The starting design is a 67-residue helical minibinder that rests its first and third helices against a TPM domain-containing protein from unclassified Acidobacteriota.

Target: MIQLTCLAITLAALTTSAPPLLAQPRPIIQVAIDVQGVGPAASDAAAKLFGDIRKGLEAASDIQVISRADARRVVRVLVSAAGSVYGASLIVTERYDRETLMVLGIEDDDLAGRMMMLQIVNEHQGFAGTDLAEIGRRIVATLNDGVFAALRSIGKP

Starting binder: SLLEKFKKNIIKWIEEKYKENTDVFPKETKDDFISKIKSAKDLFELHQEFDKVIVFLRRRGAAPFSN

In silico complex, binder last:
């Protein structure tokens, strides 16, 4: 079975034309965050969890949160709520961008567009509890200890 | 096979990036990446190893795609 692929396309938000010799350091981890709620009570929980995760990730100087359309890598969270109990599932997906498809030799625009919709799952884990802020902290810790730790280890001198 | 075709294309690209970036891209690192690409068992593993090279180049200040 062909696995889903996910590609990040875009660089850091600061571009180009401006700063003389001093450029803002390019973050090595560019991600989008996608938190969705399931069921009537989860909408507010999803919004809160999104904010907590974003803050937790952006605390690191090597992470940039970017738009979903631009991201090769997406932190995806599905949250459910039953009374005061929350469940959350985390997956991290990656996709191809146009540049990686060119390296692979995929030149047809329609095929490239279809391949950019595929997603590769690199991390998944479940969380449960009554403290949504703690769930958010655990998600951030899981990312930092897992896929982000692996990315950060690449290229150390 | 599709897997072997992609491996060949990625290895060619890695060699090109090595030649373009000898100041930040050590030979032993390039050889290790190529070994990992060759050893990938499926498209999932291949994508993971390819992504690691992209991340490496960006971390070293190199452009993985056209400048």
């Amino acid at each position: 079975m062909i696995q889903l692929t996910c590609l990040a396309i875009t660089l850091a938000a600061l571009t180009t034309s401006a700063p003389p010799l001093l450029a803002q350091p390019r973050p090595i981890i560019q991600v989008a965050i996608d938190v969705q709620g399931v069921g009537p009570a989860a909408s507010d929980a999803a919004a809160k969890l999104f904010g907590d995760i974003r803050k937790g990730l952006e605390a690191a100087s090597d992470i940039q949160v970017i738009s979903r359309a631009d991201a090769r890598r997406v932190v995806r969270v599905l949250v459910s709520a039953a009374g005061s109990v929350y469940g959350a599932s985390l997956i991290v997906t990656e996709r191809y961008d146009r540049e990686t498809l060119m390296v692979l030799g995929i030149e047809d625009d329609d095929l490239a567009g279809r391949m950019m919709m595929l997603q590769i799952v690199n991390e998944h884990q479940g969380f449960a509890g009554t403290d949504l802020a703690e769930i958010g902290r655990r998600i951030v810790a899981t990312l930092n200890d897992g896929v982000f730790a692996a990315l950060r280890s690449i290229g150390k001198p | 096979s599709l897997l072997e075709k992609f491996k060949k294309n990625i290895i060619k690209w890695i060699e090109e990036k090595y030649k373009e970036n000898t100041d930040v891209f050590p030979k032993e690192t390039k050889d290790d990446f190529i070994s990992k690409i060759k050893s990938a068992k499926d498209l999932f593993e291949l994508h993971q190893e390819f992504d690691k090279v992209i991340v490496f180049l960006r971390r070293r200040g190199a452009a993985p795609f056209s400048n």

The binder's first helix meets the target's Val103, Leu104 and Ile106. Its third helix runs from the target's Ile120, past Glu94, Arg72 and Arg73, to Ile154 and Gly155. All structures and outcomes here are computed predictions, not measurements.

## Design 1

Do Phe6Gly, Gln48Leu and Phe65Asp give better affinity than the starting design has? No, predicted affinity is far poorer.

The variant has no reliable pose, so explanations rest on the old contacts. Glycine removes the ring lying against the target's Leu104 and Ile106, and leucine cannot keep the hydrogen bond to its Asn122. Asp65 puts a negative charge where a ring touched the target's Glu99, Thr100 and Val103. Any of these could matter.

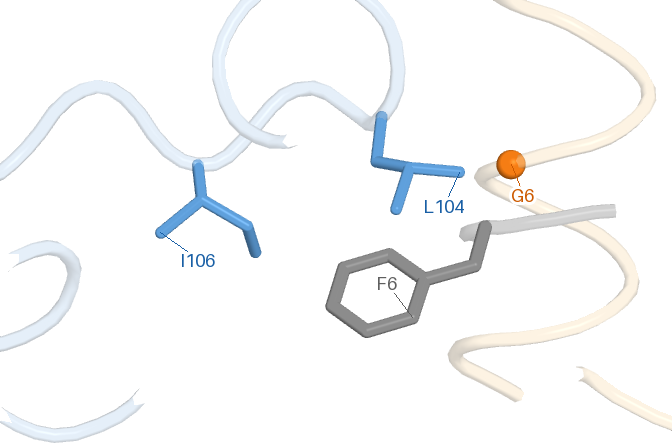
Phe6Gly beside the target's Leu104 and Ile106, with the old side chain gray, the new orange and target residues blue. These views use one predicted model apiece and draw its polar contacts as dashes; only those that persist from model to model count as bonds in the text.

## Design 2

Do Phe56Asn and Arg60Thr make this a better binder? No, it is predicted to be worse.

Phe56 lay against the target's Ile154 and Gly155, while Arg60 hydrogen-bonded to the Gly155 backbone. The shorter replacements may not reach, though the variant's placement is uncertain.

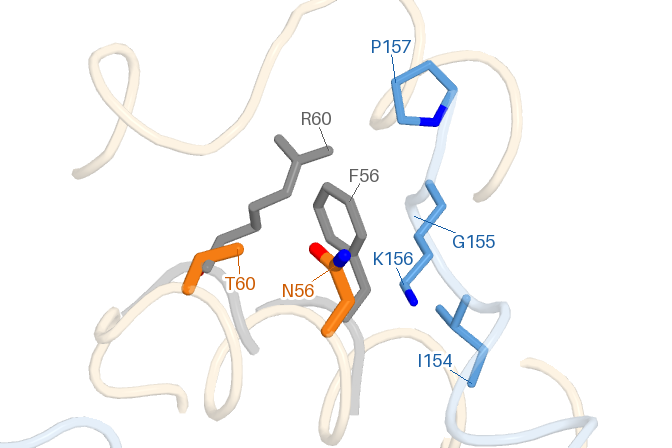
Phe56Asn and Arg60Thr with target residues Ile154 to Pro157.

## Design 3

Do Phe6Leu, Lys19Glu, Phe44Asp and His47Lys strengthen or weaken the complex? They are predicted to weaken it greatly.

No dependable pose emerges. Asp44 brings charge to the target's nonpolar Ile120 and Val121, and Leu6 gives up an aromatic ring. Lys47 could pair with the target's Glu94, but may not reproduce histidine's hydrogen bond and packing there. Lys19 had no persistent contact. The starting design remains the best so far.

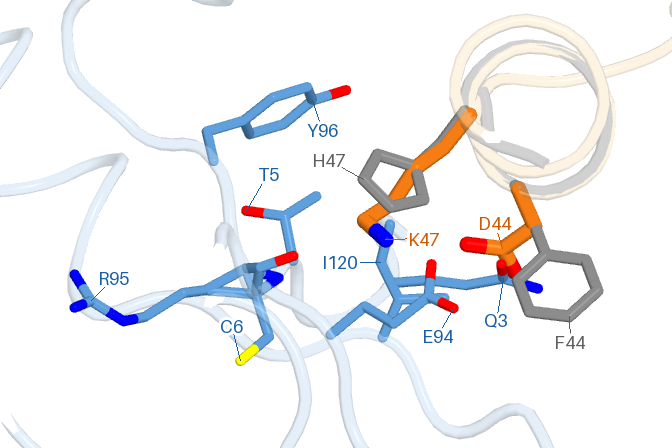
His47Lys and Phe44Asp overlaid on the earlier pose, near the target's Glu94, Arg95, Tyr96 and Ile120.

## Design 4

Does the Phe44Asn, Gln48Lys variant bind more tightly than the best design so far? Yes, tighter binding is predicted, and both substitutions carry forward.

Asn44 only grazes the target's Ile120, where phenylalanine covered Ile120 and Val121, and Lys48 brushes its Asn122 without the former hydrogen bond. These losses do not explain the gain. The binder's Arg58 no longer sits close to the target's Arg72, which may ease repulsion.

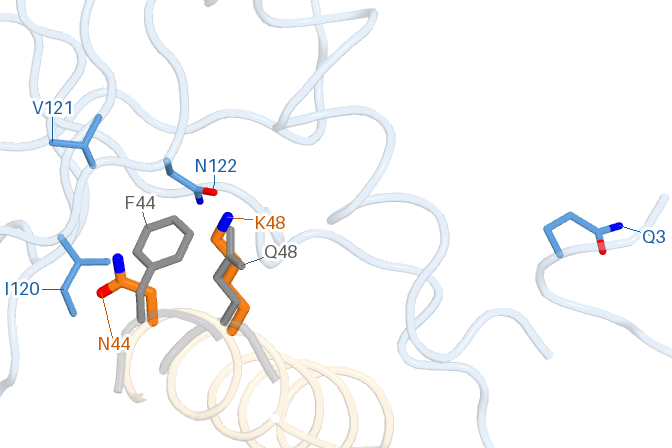
Phe44Asn and Gln48Lys near the target's Ile120, Val121 and Asn122.

## Design 5

How do Phe6Leu and Arg60Asn change affinity? They probably lower it sharply.

The model cannot place this variant with confidence. Leucine offers the target's Leu104 and Ile106 less surface than a ring, and asparagine may fall short of its Gly155 backbone. Both positions have changed in earlier setbacks, but never alone.

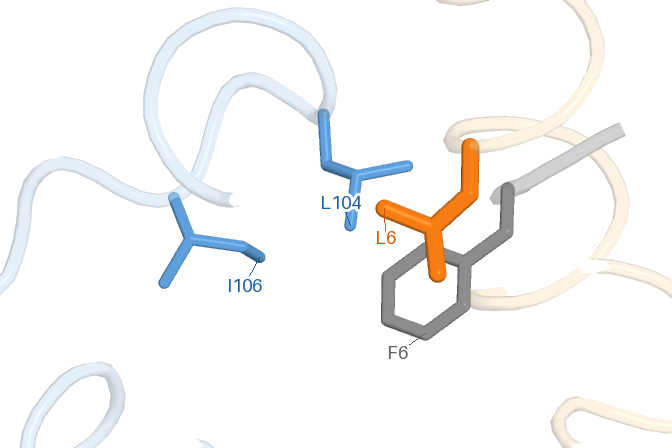
Phe6Leu next to the target's Leu104 and Ile106.

## Design 6

What is the binding outcome of Asn44Val, Val55Phe and Arg58Lys? Predicted binding improves, making this the best design so far.

Val55 touched only the target's Ile154, whereas Phe55 also reaches Ile28, Ile29 and Leu151. That broader nonpolar contact may help, though its effect is not isolated. Val44 still just skims the target's Ile120, and position 58 trades a faint contact with the target's Arg26 for one with Arg72.

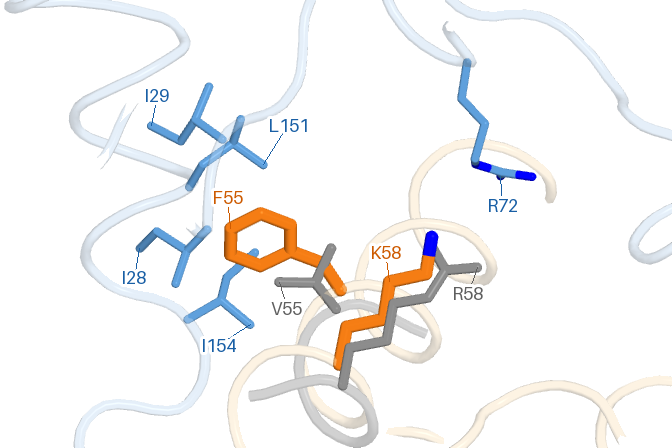
Val55Phe and Arg58Lys among the target's Ile28, Ile29, Arg72, Leu151 and Ile154.

## Design 7

Do Lys52Leu and Ala63Asp give better affinity than the best design so far has? Yes, predicted affinity is better, and both are kept.

Lys52 rested on the target's Ile154, while Leu52 settles against Ala150 and Leu151, plausible partners for a nonpolar side chain. Position 63 has no lasting contact before or after. Elsewhere, the binder's Phe6 gains the target's Met115, Phe33 gains Ile154, and Phe55 gains Pro27, while Phe55 and Arg59 leave Ile28. The benefit may therefore be spread across the interface.

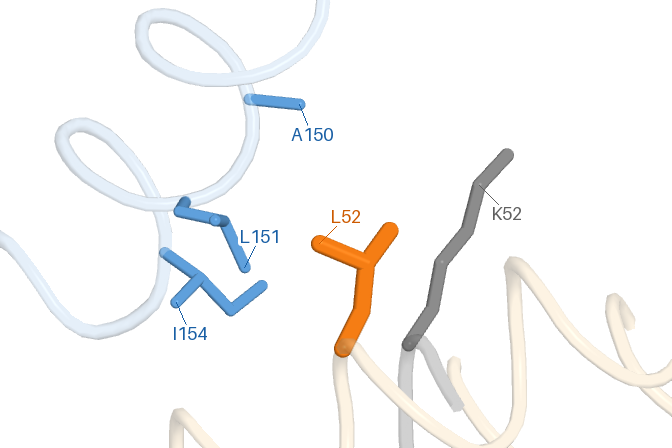
Lys52Leu with the target's Ala150, Leu151 and Ile154.

## Design 8

Do Phe6Tyr, Ser35Lys, Leu52Lys and Phe55Val make this a better binder? Yes, by prediction they do, and this becomes the best design so far.

Positions 52 and 55 regain their original residues and touch only the target's Ile154, so their wider packing is dispensable in this combination. Tyr6 keeps a ring on the target's Leu104 and Ile106 but loses Met115, and position 35 remains without steady contact.

The gain may arise elsewhere. The binder's Leu43 now meets the target's Met115 and forms a backbone hydrogen bond to Tyr96, while His47 bonds to the Arg95 backbone. The binder's Phe33, Lys48 and Arg59 lose touch with the target's Ile154, Asn122 and Pro27, respectively.

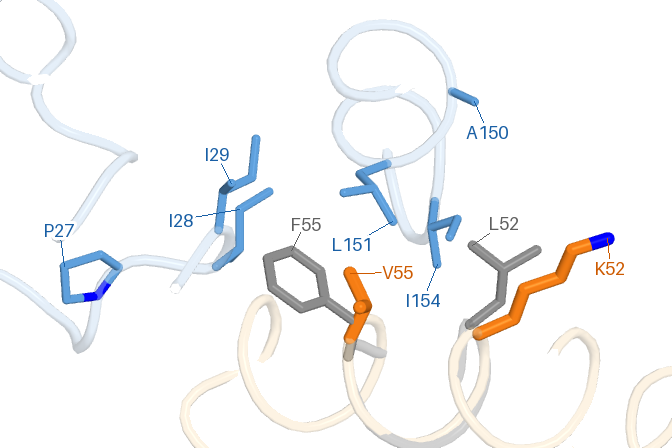
Phe55Val and Leu52Lys near the target's Pro27, Ile29, Ala150, Leu151 and Ile154.

## Design 9

Do Phe50Trp, Phe56Ser and Arg59Leu strengthen or weaken the complex? The modelled complex is much weaker.

Its arrangement is unresolved. Tryptophan may crowd the target's Thr100, Val103 and Leu104, where Phe50 sat, and serine removes the ring against Gly155. Leucine's side chain cannot replace Arg59's hydrogen bonds to the target backbone at Arg152 and Ile154.

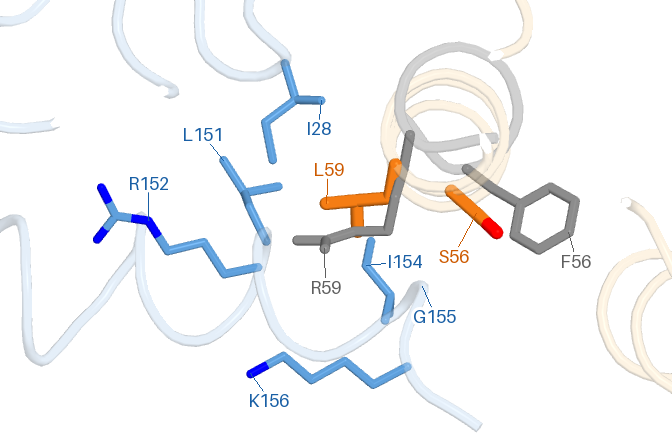
Arg59Leu and Phe56Ser beside the target's Ile28, Arg152, Ile154 and Gly155.

## Design 10

Does the Tyr6Trp, Lys52Val variant bind more tightly than the best design so far? No, binding is expected to be far weaker.

No convincing pose results. Tryptophan may be too bulky beside the target's Leu104 and Ile106. Valine is shorter than the lysine that reached the target's Ile154, and favors helices less than either lysine or the leucine accommodated earlier.

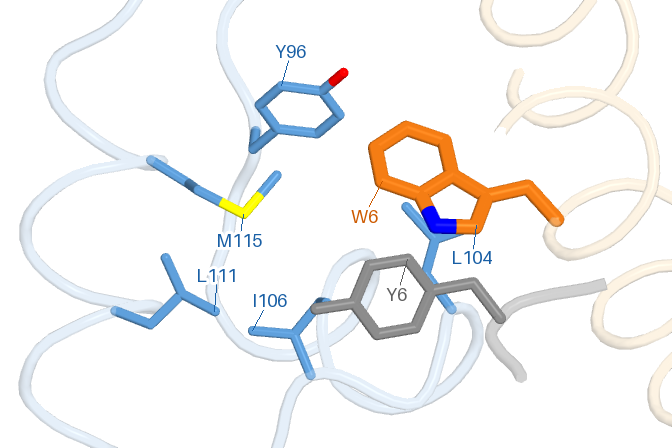
Tyr6Trp among the target's Tyr96, Leu104, Ile106, Leu111 and Met115.

## Design 11

How do Lys58Ser and Arg59Glu change affinity? The prediction is a steep drop.

Serine removes a positive charge near the target's Arg72, but may forfeit Lys58's hydrogen bond to Gln30. Glutamate cannot donate Arg59's hydrogen bonds to the target backbone and could repel its carbonyl oxygens. Without a trustworthy pose, these remain inferences.

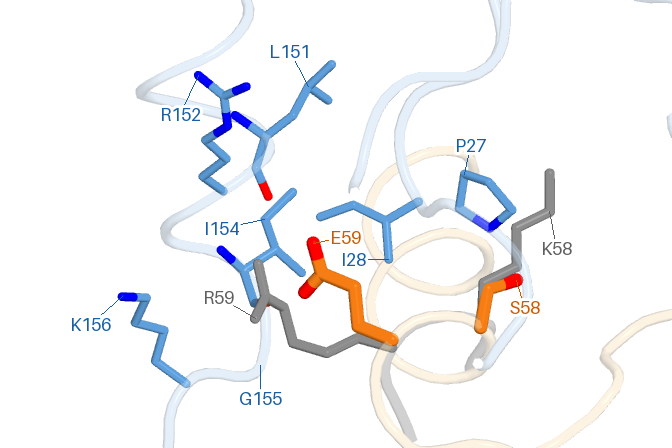
Arg59Glu and Lys58Ser superimposed on the earlier pose, near the target's Ile28, Arg152, Ile154 and Gly155.

## Design 12

What is the binding outcome of Val44Met and Ile54Leu? Predicted binding is severely impaired.

Val44 lay against the target's Ile120 and Ile54 against its Arg72. Both replacements stay nonpolar, and position 44 once held a bulky phenylalanine, so size alone is a poor explanation. Shape may matter, but the variant has no settled pose and the contacts leave the loss unexplained.

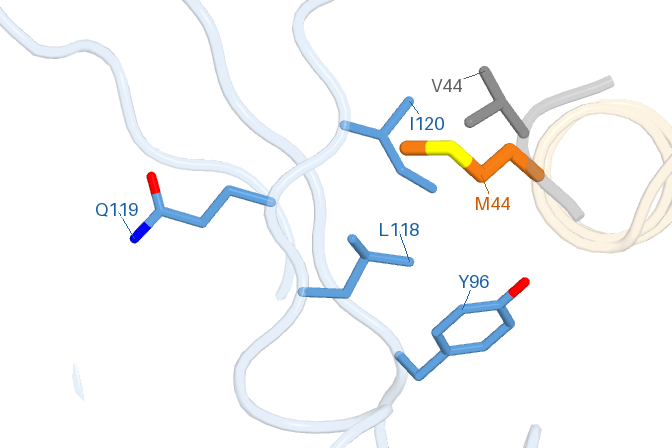
Val44Met near the target's Tyr96, Leu118, Gln119 and Ile120.

## Design 13

Do Lys48Phe and Arg59Glu give better affinity than the best design so far has? No, computed affinity is far poorer.

The binder's position is again uncertain. Lys48 hardly reached the target's Ile120, whereas Arg59 supplied backbone hydrogen bonds and lay against the target's Ile28 and Gly155. Arg59Glu, shared with Design 11, is the stronger suspect, although Phe48 may contribute.

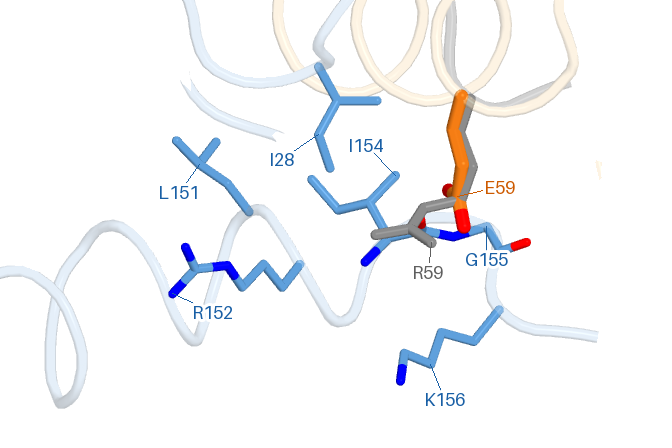
Arg59Glu placed on the earlier pose, with the target's Ile28, Arg152, Ile154 and Gly155.

## Design 14

Do Ile10Asn, Leu46Met and Lys48His make this a better binder? No, the prediction is for a much worse one.

Asn10 puts a polar group where isoleucine met the target's Leu104, a plausible cost, though no firm pose confirms it. Leu46 and Lys48 had only glancing contacts with the target's Tyr96 and Ile120, respectively.

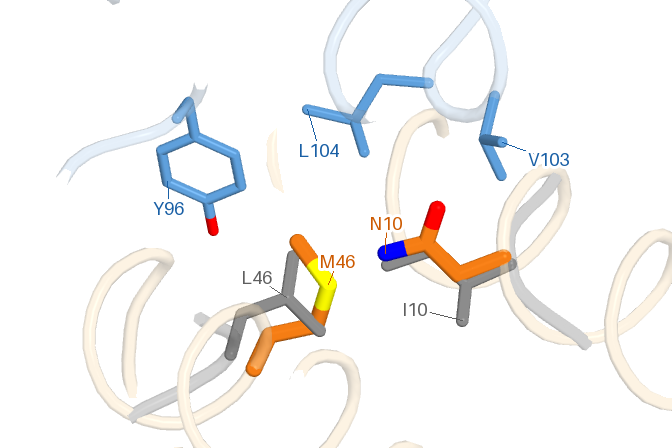
Ile10Asn and Leu46Met overlaid on the earlier pose, beside the target's Tyr96, Val103 and Leu104.

## Design 15

Do Tyr6His, Ile10Ala, Leu43Lys and Asp51Gly strengthen or weaken the complex? They are expected to weaken it substantially.

No clear binding mode appears. His6 and Ala10 offer less nonpolar surface to the target's Leu104, and Lys43 brings charge toward its Met115. Gly51 removes salt bridges with the target's Arg72 and Arg73 and may loosen the helix, even as it relieves a like-charge encounter with Glu94.

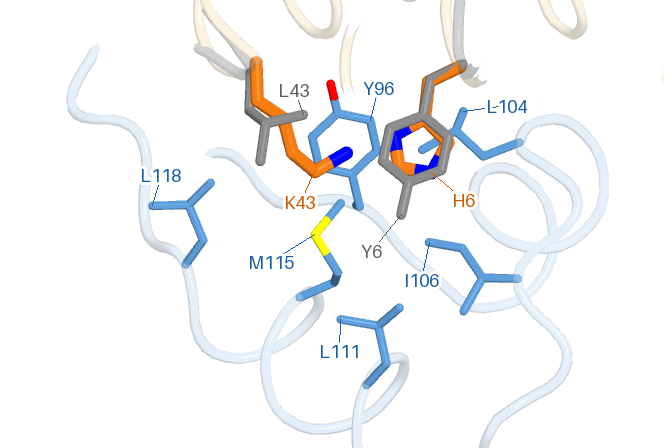
Tyr6His and Leu43Lys set on the earlier pose, among the target's Tyr96, Leu104, Ile106 and Met115.

## Design 16

Does the Tyr6Phe, Leu46Pro, Ile54Val, Phe65Asp variant bind more tightly than the best design so far? No, modelled binding is far weaker.

This variant also lacks a reliable pose. Phe6 served in earlier improvements, so the other substitutions look more suspect. Proline may disrupt the third helix beside His47, Val54 offers less surface to the target's Arg72, and Asp65 again replaces a ring with negative charge near its Glu99.

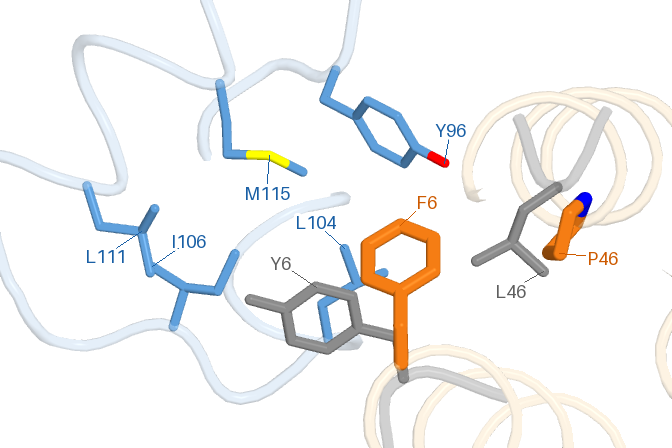
Tyr6Phe and Leu46Pro mapped onto the earlier pose, near the target's Tyr96, Leu104, Ile106 and Met115.

## What the target favors

Design 8 is the best overall, with a confidently modelled interface and far better predicted binding than the start. It carries Phe6Tyr, Ser35Lys, Phe44Val, Gln48Lys, Arg58Lys and Ala63Asp.

Final binder: SLLEKYKKNIIKWIEEKYKENTDVFPKETKDDFIKKIKSAKDLVELHKEFDKVIVFLKRRGADPFSN

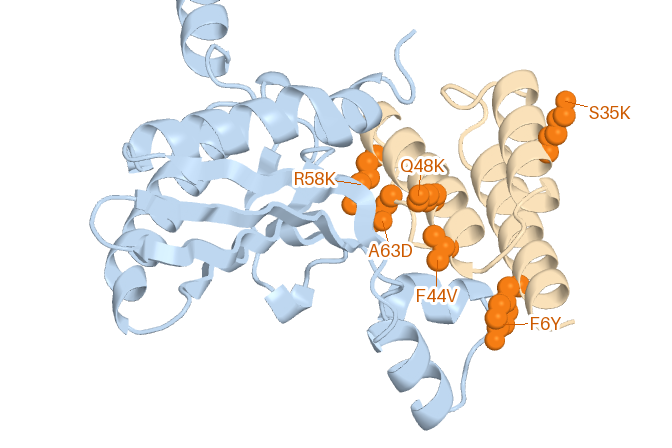
The final complex, with the target pale blue, the binder pale orange and side chains that differ from the start as orange spheres.

Because substitutions always came in groups, individual preferences are inferred. The predictions favor nonpolar cover for the target surface from Thr100 to Ile106, supplied by tyrosine or phenylalanine at binder position 6 along with Ile10, Trp13, Phe50 and Phe65. The binder's Asn9 adds a hydrogen bond to the Leu104 backbone.

Along the third helix, they favor Leu43 and His47 against the target's Glu94 to Tyr96, an acidic Asp51 facing its Arg72 and Arg73, and Ile54 beside Arg72. The target backbone from Arg152 to Gly155 suits long hydrogen-bond donors, the binder's Arg59 and Arg60, with Phe56 packed alongside. There is more latitude at binder position 44 (asparagine or valine), 52 (lysine or leucine) and 55 (valine or phenylalanine).

The predictions argue against acidic residues at binder positions 59 and 65, shortening Arg60, small or polar replacements at 10 and 56, tryptophan at 6 or 50, and proline or glycine within the third helix.